Scientist: The target is bacterial ribosomal protein S18-alanine N-acetyltransferase: MRRRHVAEVLPIEHASYPRPWTAGVFHSEIEMMRRGERHYLIARDGNEIVGYGGVMFVVDDAHVTNIAVAARRQRQGIATRLLAELAWDAIDHGCVALTLEVRVSNTGAQALYREFGFVPAGVRKRYYENVEDAIVMWCNDLALPEYRDRLRELCPEVDR

The starting minibinder is: EIKAKDLTEEEILAGYKEYPKIADEIAKKYGLTPDELDDILFESTNSEEDLEAFVKMARLNKKGKLNVKLKKDKNGKEYLEISR

Backbone model:
């Protein structure tokens, strides 16, 4: 993700979240990516941006900040591919674990994360808009050679 | 003078809508790749100062007053001088 992409990413962010990130937040995140503290990807179909996602690096762990796909393009494997790319980037960064928060109501995303080796590790009460709980999920297997085989099985288009 | 604390989200977004044109023009003018341009434009500086410079550049370009010169500092590091 580069600054030139932000204006195209913001409509996807606005459609994906009831309290979307602002242009100012994206400005700060891209600056932190320049310092190696963040890593953001975009997904394209031709010249169109159809999704994005990113991670924050904290010592030996990567924290997924967001994964979003344009509503008209959902359920086409774009989120799976974004998550696979982020997992590979975390491995390449030297991370041993990957973590995220997900709405308790988002059973589809939870199922996807379980396929990637995430397990529930906690709950954050009223995390989303002060009304909906989040499930904290962890994948602690990034350093294992077997996890690379898992990534290749889940998303063979993204082989590293 | 632009201060980060005084910028609205609408002003920042307007900057991001203008930026692709500015970036393409500078890259073409100096024969830069997108990565080279990003390296020159993105200094490891205070986040507020970077946002202020970004919005200033976008406003000047929208008014047709942006003047950009690629320069080197005393250590040979490339930077962009932004003026009216």
């Amino acid at each position: 993700m580069r600054r030139r992409h932000v204006a195209e990413v913001l409509p996807i962010e606005h459609a994906s979240y009831p309290r979307p990130w602002t242009a100012g937040v994206f400005h700060s995140e891209i600056e932190m990516m320049r310092r190696g503290e963040r890593h953001y990807l975009i997904a394209r179909d031709g010249n169109e941006i159809v999704g994005y996602g990113g991670v924050m690096f904290v010592v030996d762990d990567a924290h997924v900040t967001n994964i979003a796909v344009a509503a008209r393009r959902q359920r086409q494997g774009i989120a799976t591919r974004l998550l696979a790319e982020l997992a590979w980037d975390a491995i390449d960064h030297g991370c041993v674990a990957l973590t995220l928060e997900v709405r308790v109501s988002n059973t589809g995303a939870q199922a996807l994360y379980r396929e990637f080796g995430f397990v529930p590790a906690g709950v954050r009460k009223r995390y989303y808009e002060n009304v909906e709980d989040a499930i904290v999920m962890w994948c602690n297997d990034l350093a294992l050679p077997e996890y690379r085989d898992r990534l290749r099985e889940l998303c063979p288009e993204v082989d590293r | 003078e632009i201060k980060a604390k005084d910028l609205t989200e609408e002003e920042i977004l307007a900057g991001y809508k203008e930026y692709p044109k500015i970036a393409d023009e500078i890259a073409k003018k100096y024969g830069l790749t997108p990565d080279e341009l990003d390296d020159i434009l993105f200094e490891s500086t205070n986040s507020e100062e970077d946002l202020e410079a970004f919005v200033k550049m976008a406003r000047l370009n929208k008014k047709g007053k942006l003047n950009v010169k690629l320069k080197k500092d005393k250590n040979g590091k490339e930077y962009l001088e932004i003026s009216r």

All structures and binding effects here are computational predictions, not measurements.

Should the binder substitution Phe54Ile go into the affinity-maturation round?

Colleague: Yes; it is predicted to boost binding greatly. In the binder's third helix, Phe54 rests against target His27, whereas Ile54 only grazes target Arg3. New hydrogen bonds link binder Ser47 to target His27 and binder Asp38 to target Arg3, so removing the ring may let the interface settle better. This mutant becomes the incumbent, the design that further substitutions build on.

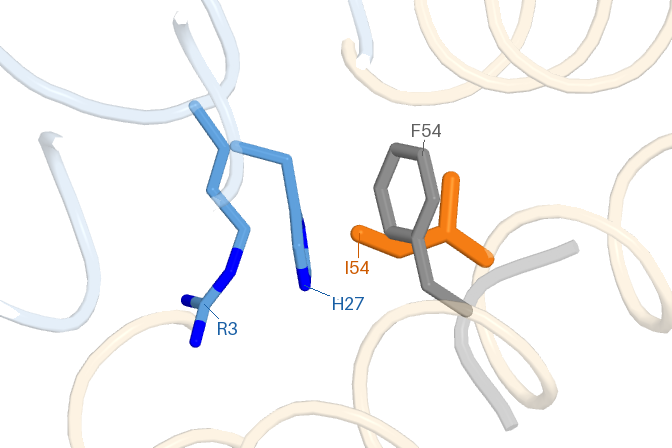
Phe54Ile near target Arg3 and His27, with the old side chain gray, the new one orange and target residues blue. Only one of the repeated predictions is pictured each time, with dashes for its possible hydrogen bonds; a bond that most other predictions lack is treated as absent in the text.

Scientist: How would you describe the impact of Glu9Tyr?

Colleague: Strongly negative, by prediction. Glu9, in the binder's first helix, hydrogen-bonds to target Thr22 and the backbone of target Gly24. The mutant cannot be placed reliably on the target, so I can only infer that a bulky ring suits this spot poorly. Glu9 stays.

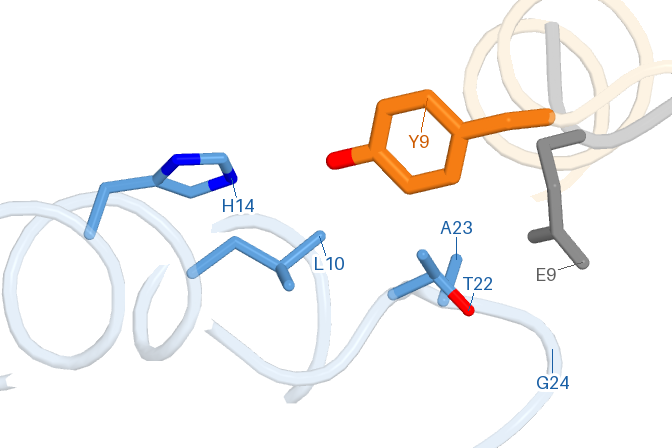
Glu9Tyr overlaid on the incumbent's pose, with target Thr22, Ala23 and Gly24.

Scientist: Does Asp35His with Asp39Tyr weaken or strengthen the binder's grip?

Colleague: It weakens the predicted grip sharply. Both aspartates lie in the second helix and form salt bridges, Asp35 with target Arg2 and Arg4, and Asp39 with target Arg2 and Arg34. No dependable complex emerges for the mutant. Removing negative charge opposite these arginines is a plausible cause, though this pair cannot show which substitution matters. Neither is kept.

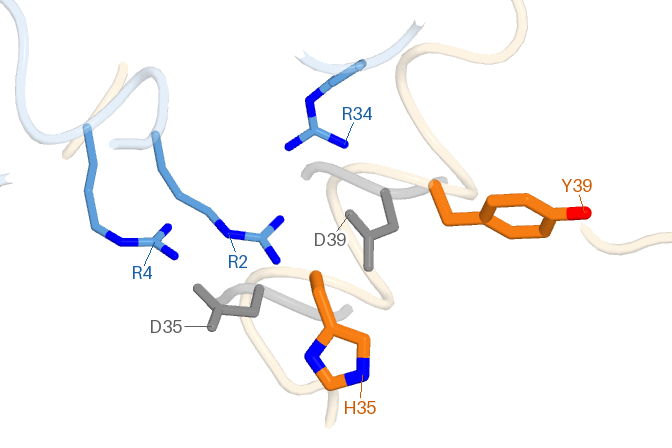
Asp35His and Asp39Tyr overlaid on the incumbent's pose, with target Arg2, Arg4 and Arg34.

Scientist: After Glu9Tyr with Pro34Glu, does the binder bind more or less avidly?

Colleague: Far less avidly, in the model. In the second helix, Pro34 only brushes target Arg4, while Glu34 forms salt bridges with target Arg2 and Arg4. But the binder shifts: Tyr9 lies against target His14, and binder Ile12 and Leu13 leave target Ala23. The new charge pairing apparently cannot rescue the tyrosine, and the incumbent stands.

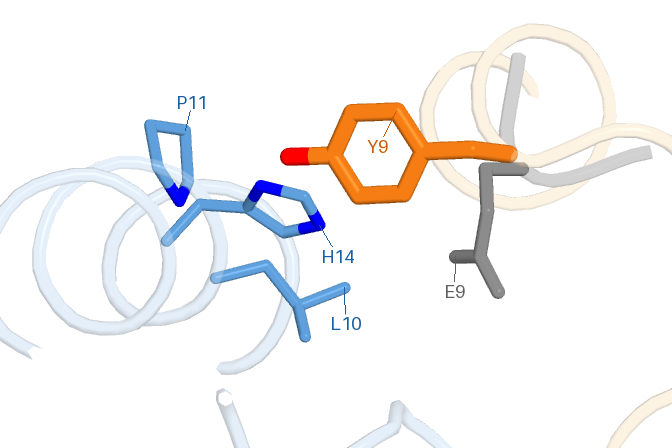
Glu9Tyr with target Leu10, Pro11 and His14, the incumbent overlaid on the mutant's pose.

Scientist: Is the mutant with Tyr19Trp and Ser47Leu a stronger binder than the incumbent, or a weaker one?

Colleague: A weaker one, as computed. In the first helix, Trp19 keeps tyrosine's contact with target Arg3 and adds target Arg4. In the third, Leu47 lies against target His27, Ser28 and Glu31, but cannot make serine's side-chain hydrogen bond to that histidine. Binder Asp38 and Asp39 also lose salt bridges. The polar losses may outweigh the added packing, and both substitutions are dropped.

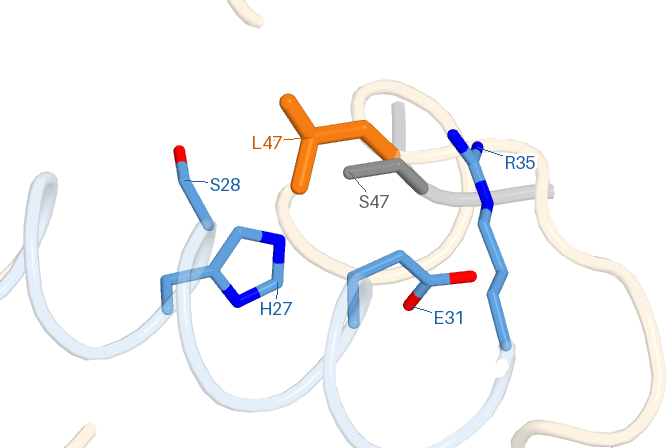
Ser47Leu with target His27, Ser28 and Glu31.

Scientist: If a mutant with Asp38Phe and Ser47Thr were built, would it beat the incumbent?

Colleague: Probably not; it is expected to fall far short. Asp38, in the second helix, forms salt bridges with target Arg3 and Arg4, which phenylalanine cannot do. Threonine keeps a hydroxyl but adds a methyl group where serine meets target His27. Lost charge or crowding could be responsible, but there is no trustworthy pose to inspect. Neither goes forward.

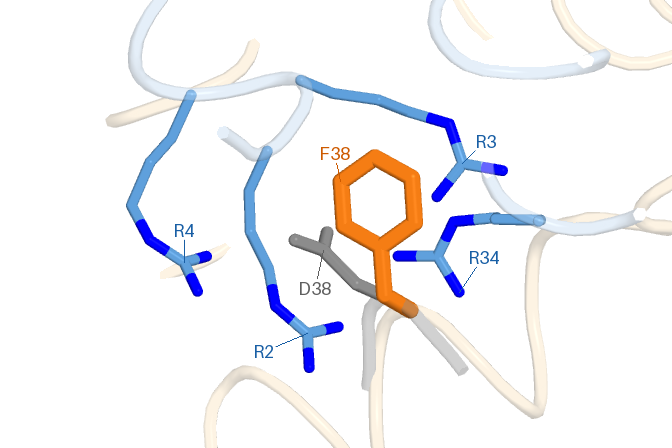
Asp38Phe overlaid on the incumbent's pose, with target Arg2, Arg3, Arg4 and Arg34.

Scientist: Should Ile12Leu with Ser47Ala go into the maturation round?

Colleague: No; the pair severely undermines predicted binding. Ile12, in the first helix, sits against target Ala23 and Gly24, which Leu12 hardly reaches. Ala47 retains the backbone hydrogen bond with target His27 but lacks the hydroxyl for the side-chain bond. Either loss could contribute.

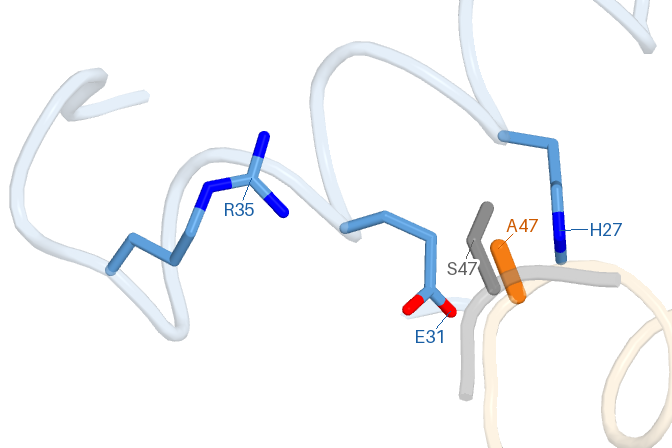
Ser47Ala with target His27, Glu31 and Arg35.

Scientist: What is the impact of Asp39Tyr alone?

Colleague: Negligible, the prediction suggests, so the incumbent remains. The salt bridges to target Arg2 and Arg34 disappear, and Tyr39 finds no lasting partner. Those bridges seem dispensable, which points to Asp35His, alone or in combination, as the problem in the earlier pair.

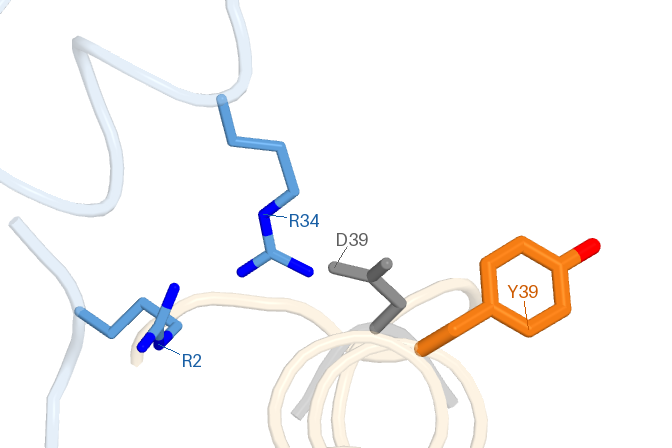
Asp39Tyr with target Arg2 and Arg34.

Scientist: Does Glu9Asp with Pro34Leu loosen or tighten the grip?

Colleague: It tightens the modelled grip, and this mutant becomes the incumbent. The shorter Asp9 gives up glutamate's hydrogen bonds and just skims target Thr22, so those bonds appear inessential. Leu34 packs against target Arg4, which proline scarcely reaches, and binder Tyr19 joins it there. Covering the arginine's hydrocarbon stem may supply the gain, but neither substitution is tested alone.

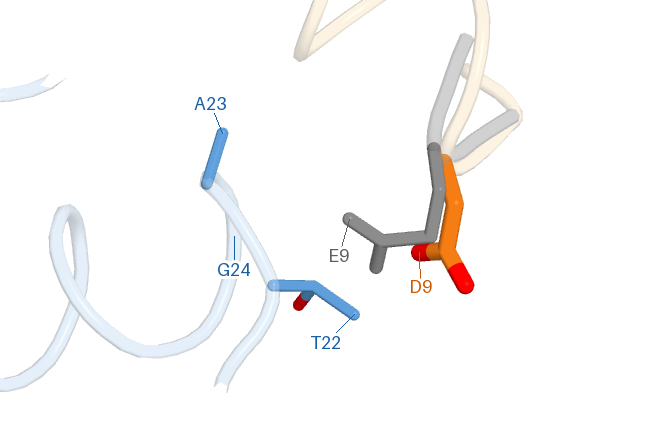
Glu9Asp with target Thr22, Ala23 and Gly24.

Scientist: After Ser47Leu by itself, is binding more or less avid?

Colleague: Much less avid, by prediction. Leu47 keeps the backbone hydrogen bond to target His27 and the contact with target Glu31, but trades serine's side-chain bond to the histidine for packing. This isolates position 47 and suggests that a small hydroxyl-bearing residue suits it. Serine stays.

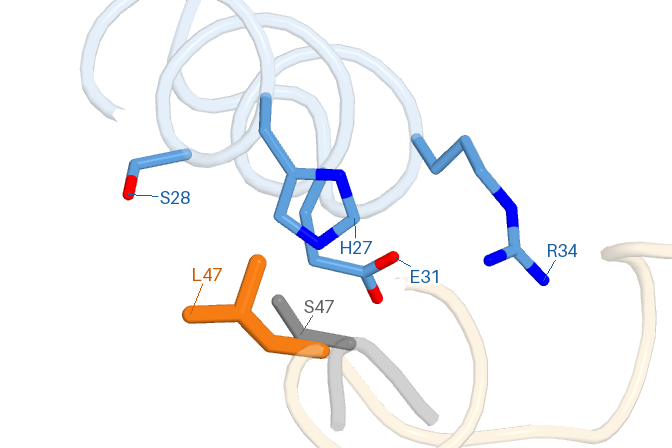
Ser47Leu with target His27, Ser28, Glu31 and Arg34.

Scientist: Which better describes the Asp50Tyr mutant, stronger than the incumbent or weaker?

Colleague: Weaker, in the model, so it is set aside. Asp50, in the third helix, forms salt bridges with target Arg3 and Arg34, although it sits near the like-charged target Glu31. Tyr50 instead leans on target Arg3 and His27. A large ring may be a poor replacement for a compact polar group among these charges.

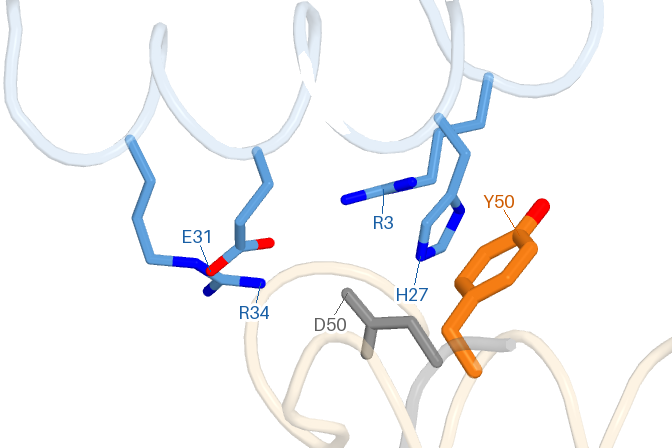
Asp50Tyr with target Arg3, His27, Glu31 and Arg34.

Scientist: Would a mutant with Asn46Ser and Arg84Glu beat the incumbent?

Colleague: Most likely, yes; predicted binding improves, and both are carried forward. Both are binder loop positions. Asn46 brushes target Arg34, while Ser46 makes no persistent contact, nor does either residue at position 84. Binder Ile54 now packs against target Arg3, but the contacts do not really explain the gain. A more negative binder might suit this arginine-rich surface.

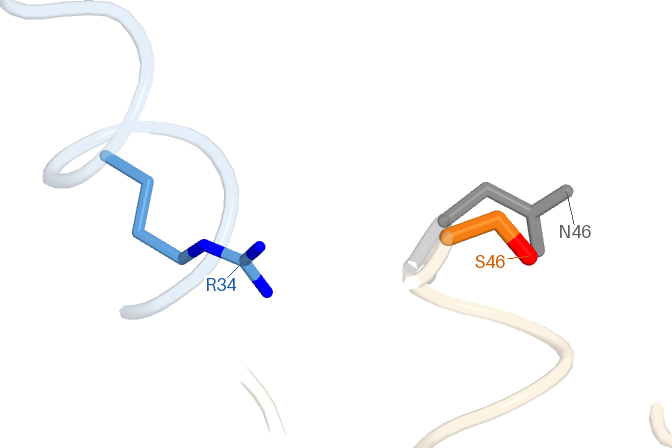
Asn46Ser with target Arg34.

Scientist: Does Leu51Thr belong in the maturation round?

Colleague: No; it is predicted to undermine binding badly. Leu51, in the third helix, lies against target His27, and the mutant has no reliable bound arrangement. The shorter, more polar threonine presumably cannot cover the histidine as leucine does. Leucine stays.

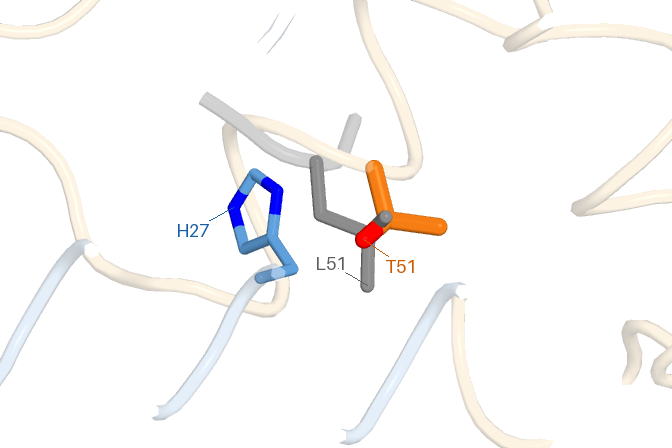
Leu51Thr overlaid on the incumbent's pose, with target His27.

Scientist: How would you describe the effect of Asp39Asn with Ser44Asp?

Colleague: Negligible, as computed, and neither is adopted. Asn39 replaces the salt bridge to target Arg2 with a hydrogen bond, while binder loop position 44 has no stable target contact before or after. Net charge is unchanged, and position 39 again looks tolerant.

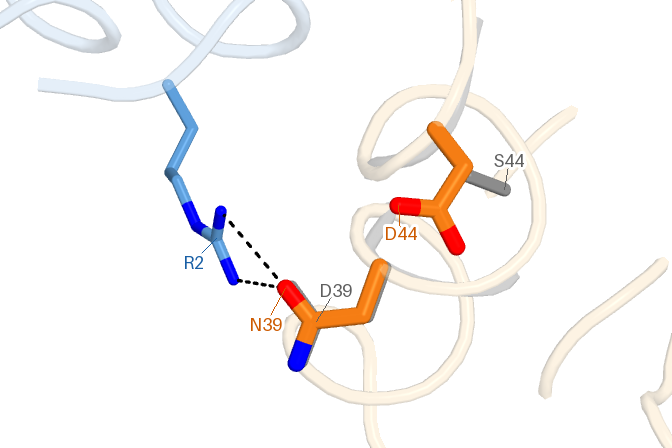
Asp39Asn and Ser44Asp with target Arg2.

Scientist: Does Asp50Asn weaken or strengthen the grip?

Colleague: Neither; the predicted grip is essentially unchanged, so Asp50 stays. Asn50 loses the salt bridges to target Arg3 and Arg34 but hydrogen-bonds to target Glu31, which aspartate would repel. These effects may cancel.

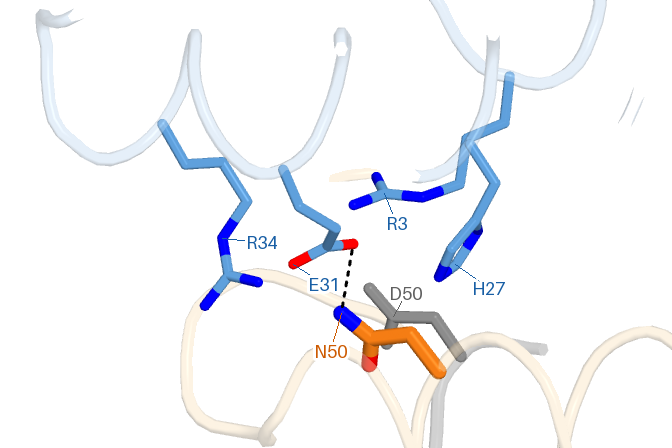
Asp50Asn with target Arg3, His27, Glu31 and Arg34.

Scientist: Which design is best overall?

Colleague: The one carrying Phe54Ile, Glu9Asp, Pro34Leu, Asn46Ser and Arg84Glu. It is predicted to bind far better than the start, with a confidently modelled interface. Its sequence is: EIKAKDLTDEEILAGYKEYPKIADEIAKKYGLTLDELDDILFESTSSEEDLEAIVKMARLNKKGKLNVKLKKDKNGKEYLEISE

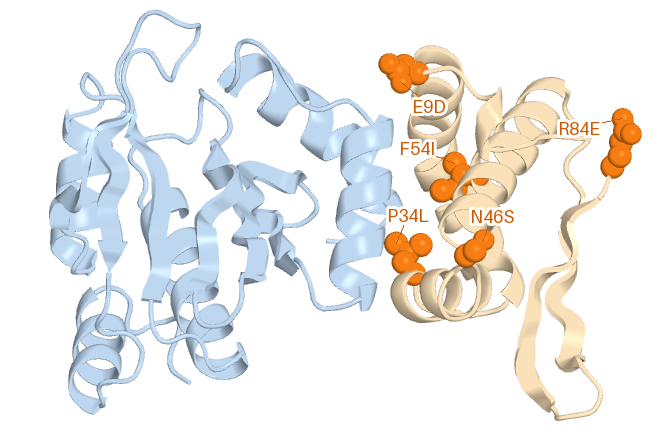
The final complex, with the target pale blue, the binder pale orange and side chains that differ from the start as orange spheres.

Scientist: What does this target want from a binder?

Colleague: The predictions favor acidic side chains at binder positions 35 and 38, facing target Arg2 and Arg4, with binder Tyr16, Tyr19, Leu34 and Phe42 packed around target Arg3 and Arg4. At target His27, they favor hydrogen bonds from binder Ser47 and Tyr16 and hydrophobic cover from binder Leu51. Binder Ile12 and Leu13 cover target Ala23.

Single substitutions give the clearest support to the binder's Ser47, Leu51 and isoleucine over phenylalanine at 54; the other preferences above rest on paired changes or contacts alone. Position 50 accepts a compact polar residue, charged or not, and position 39 is permissive. The predictions disfavor tyrosine at 9 or 50, leucine at 47 and threonine at 51, and, less certainly, replacing the acids at 35 and 38.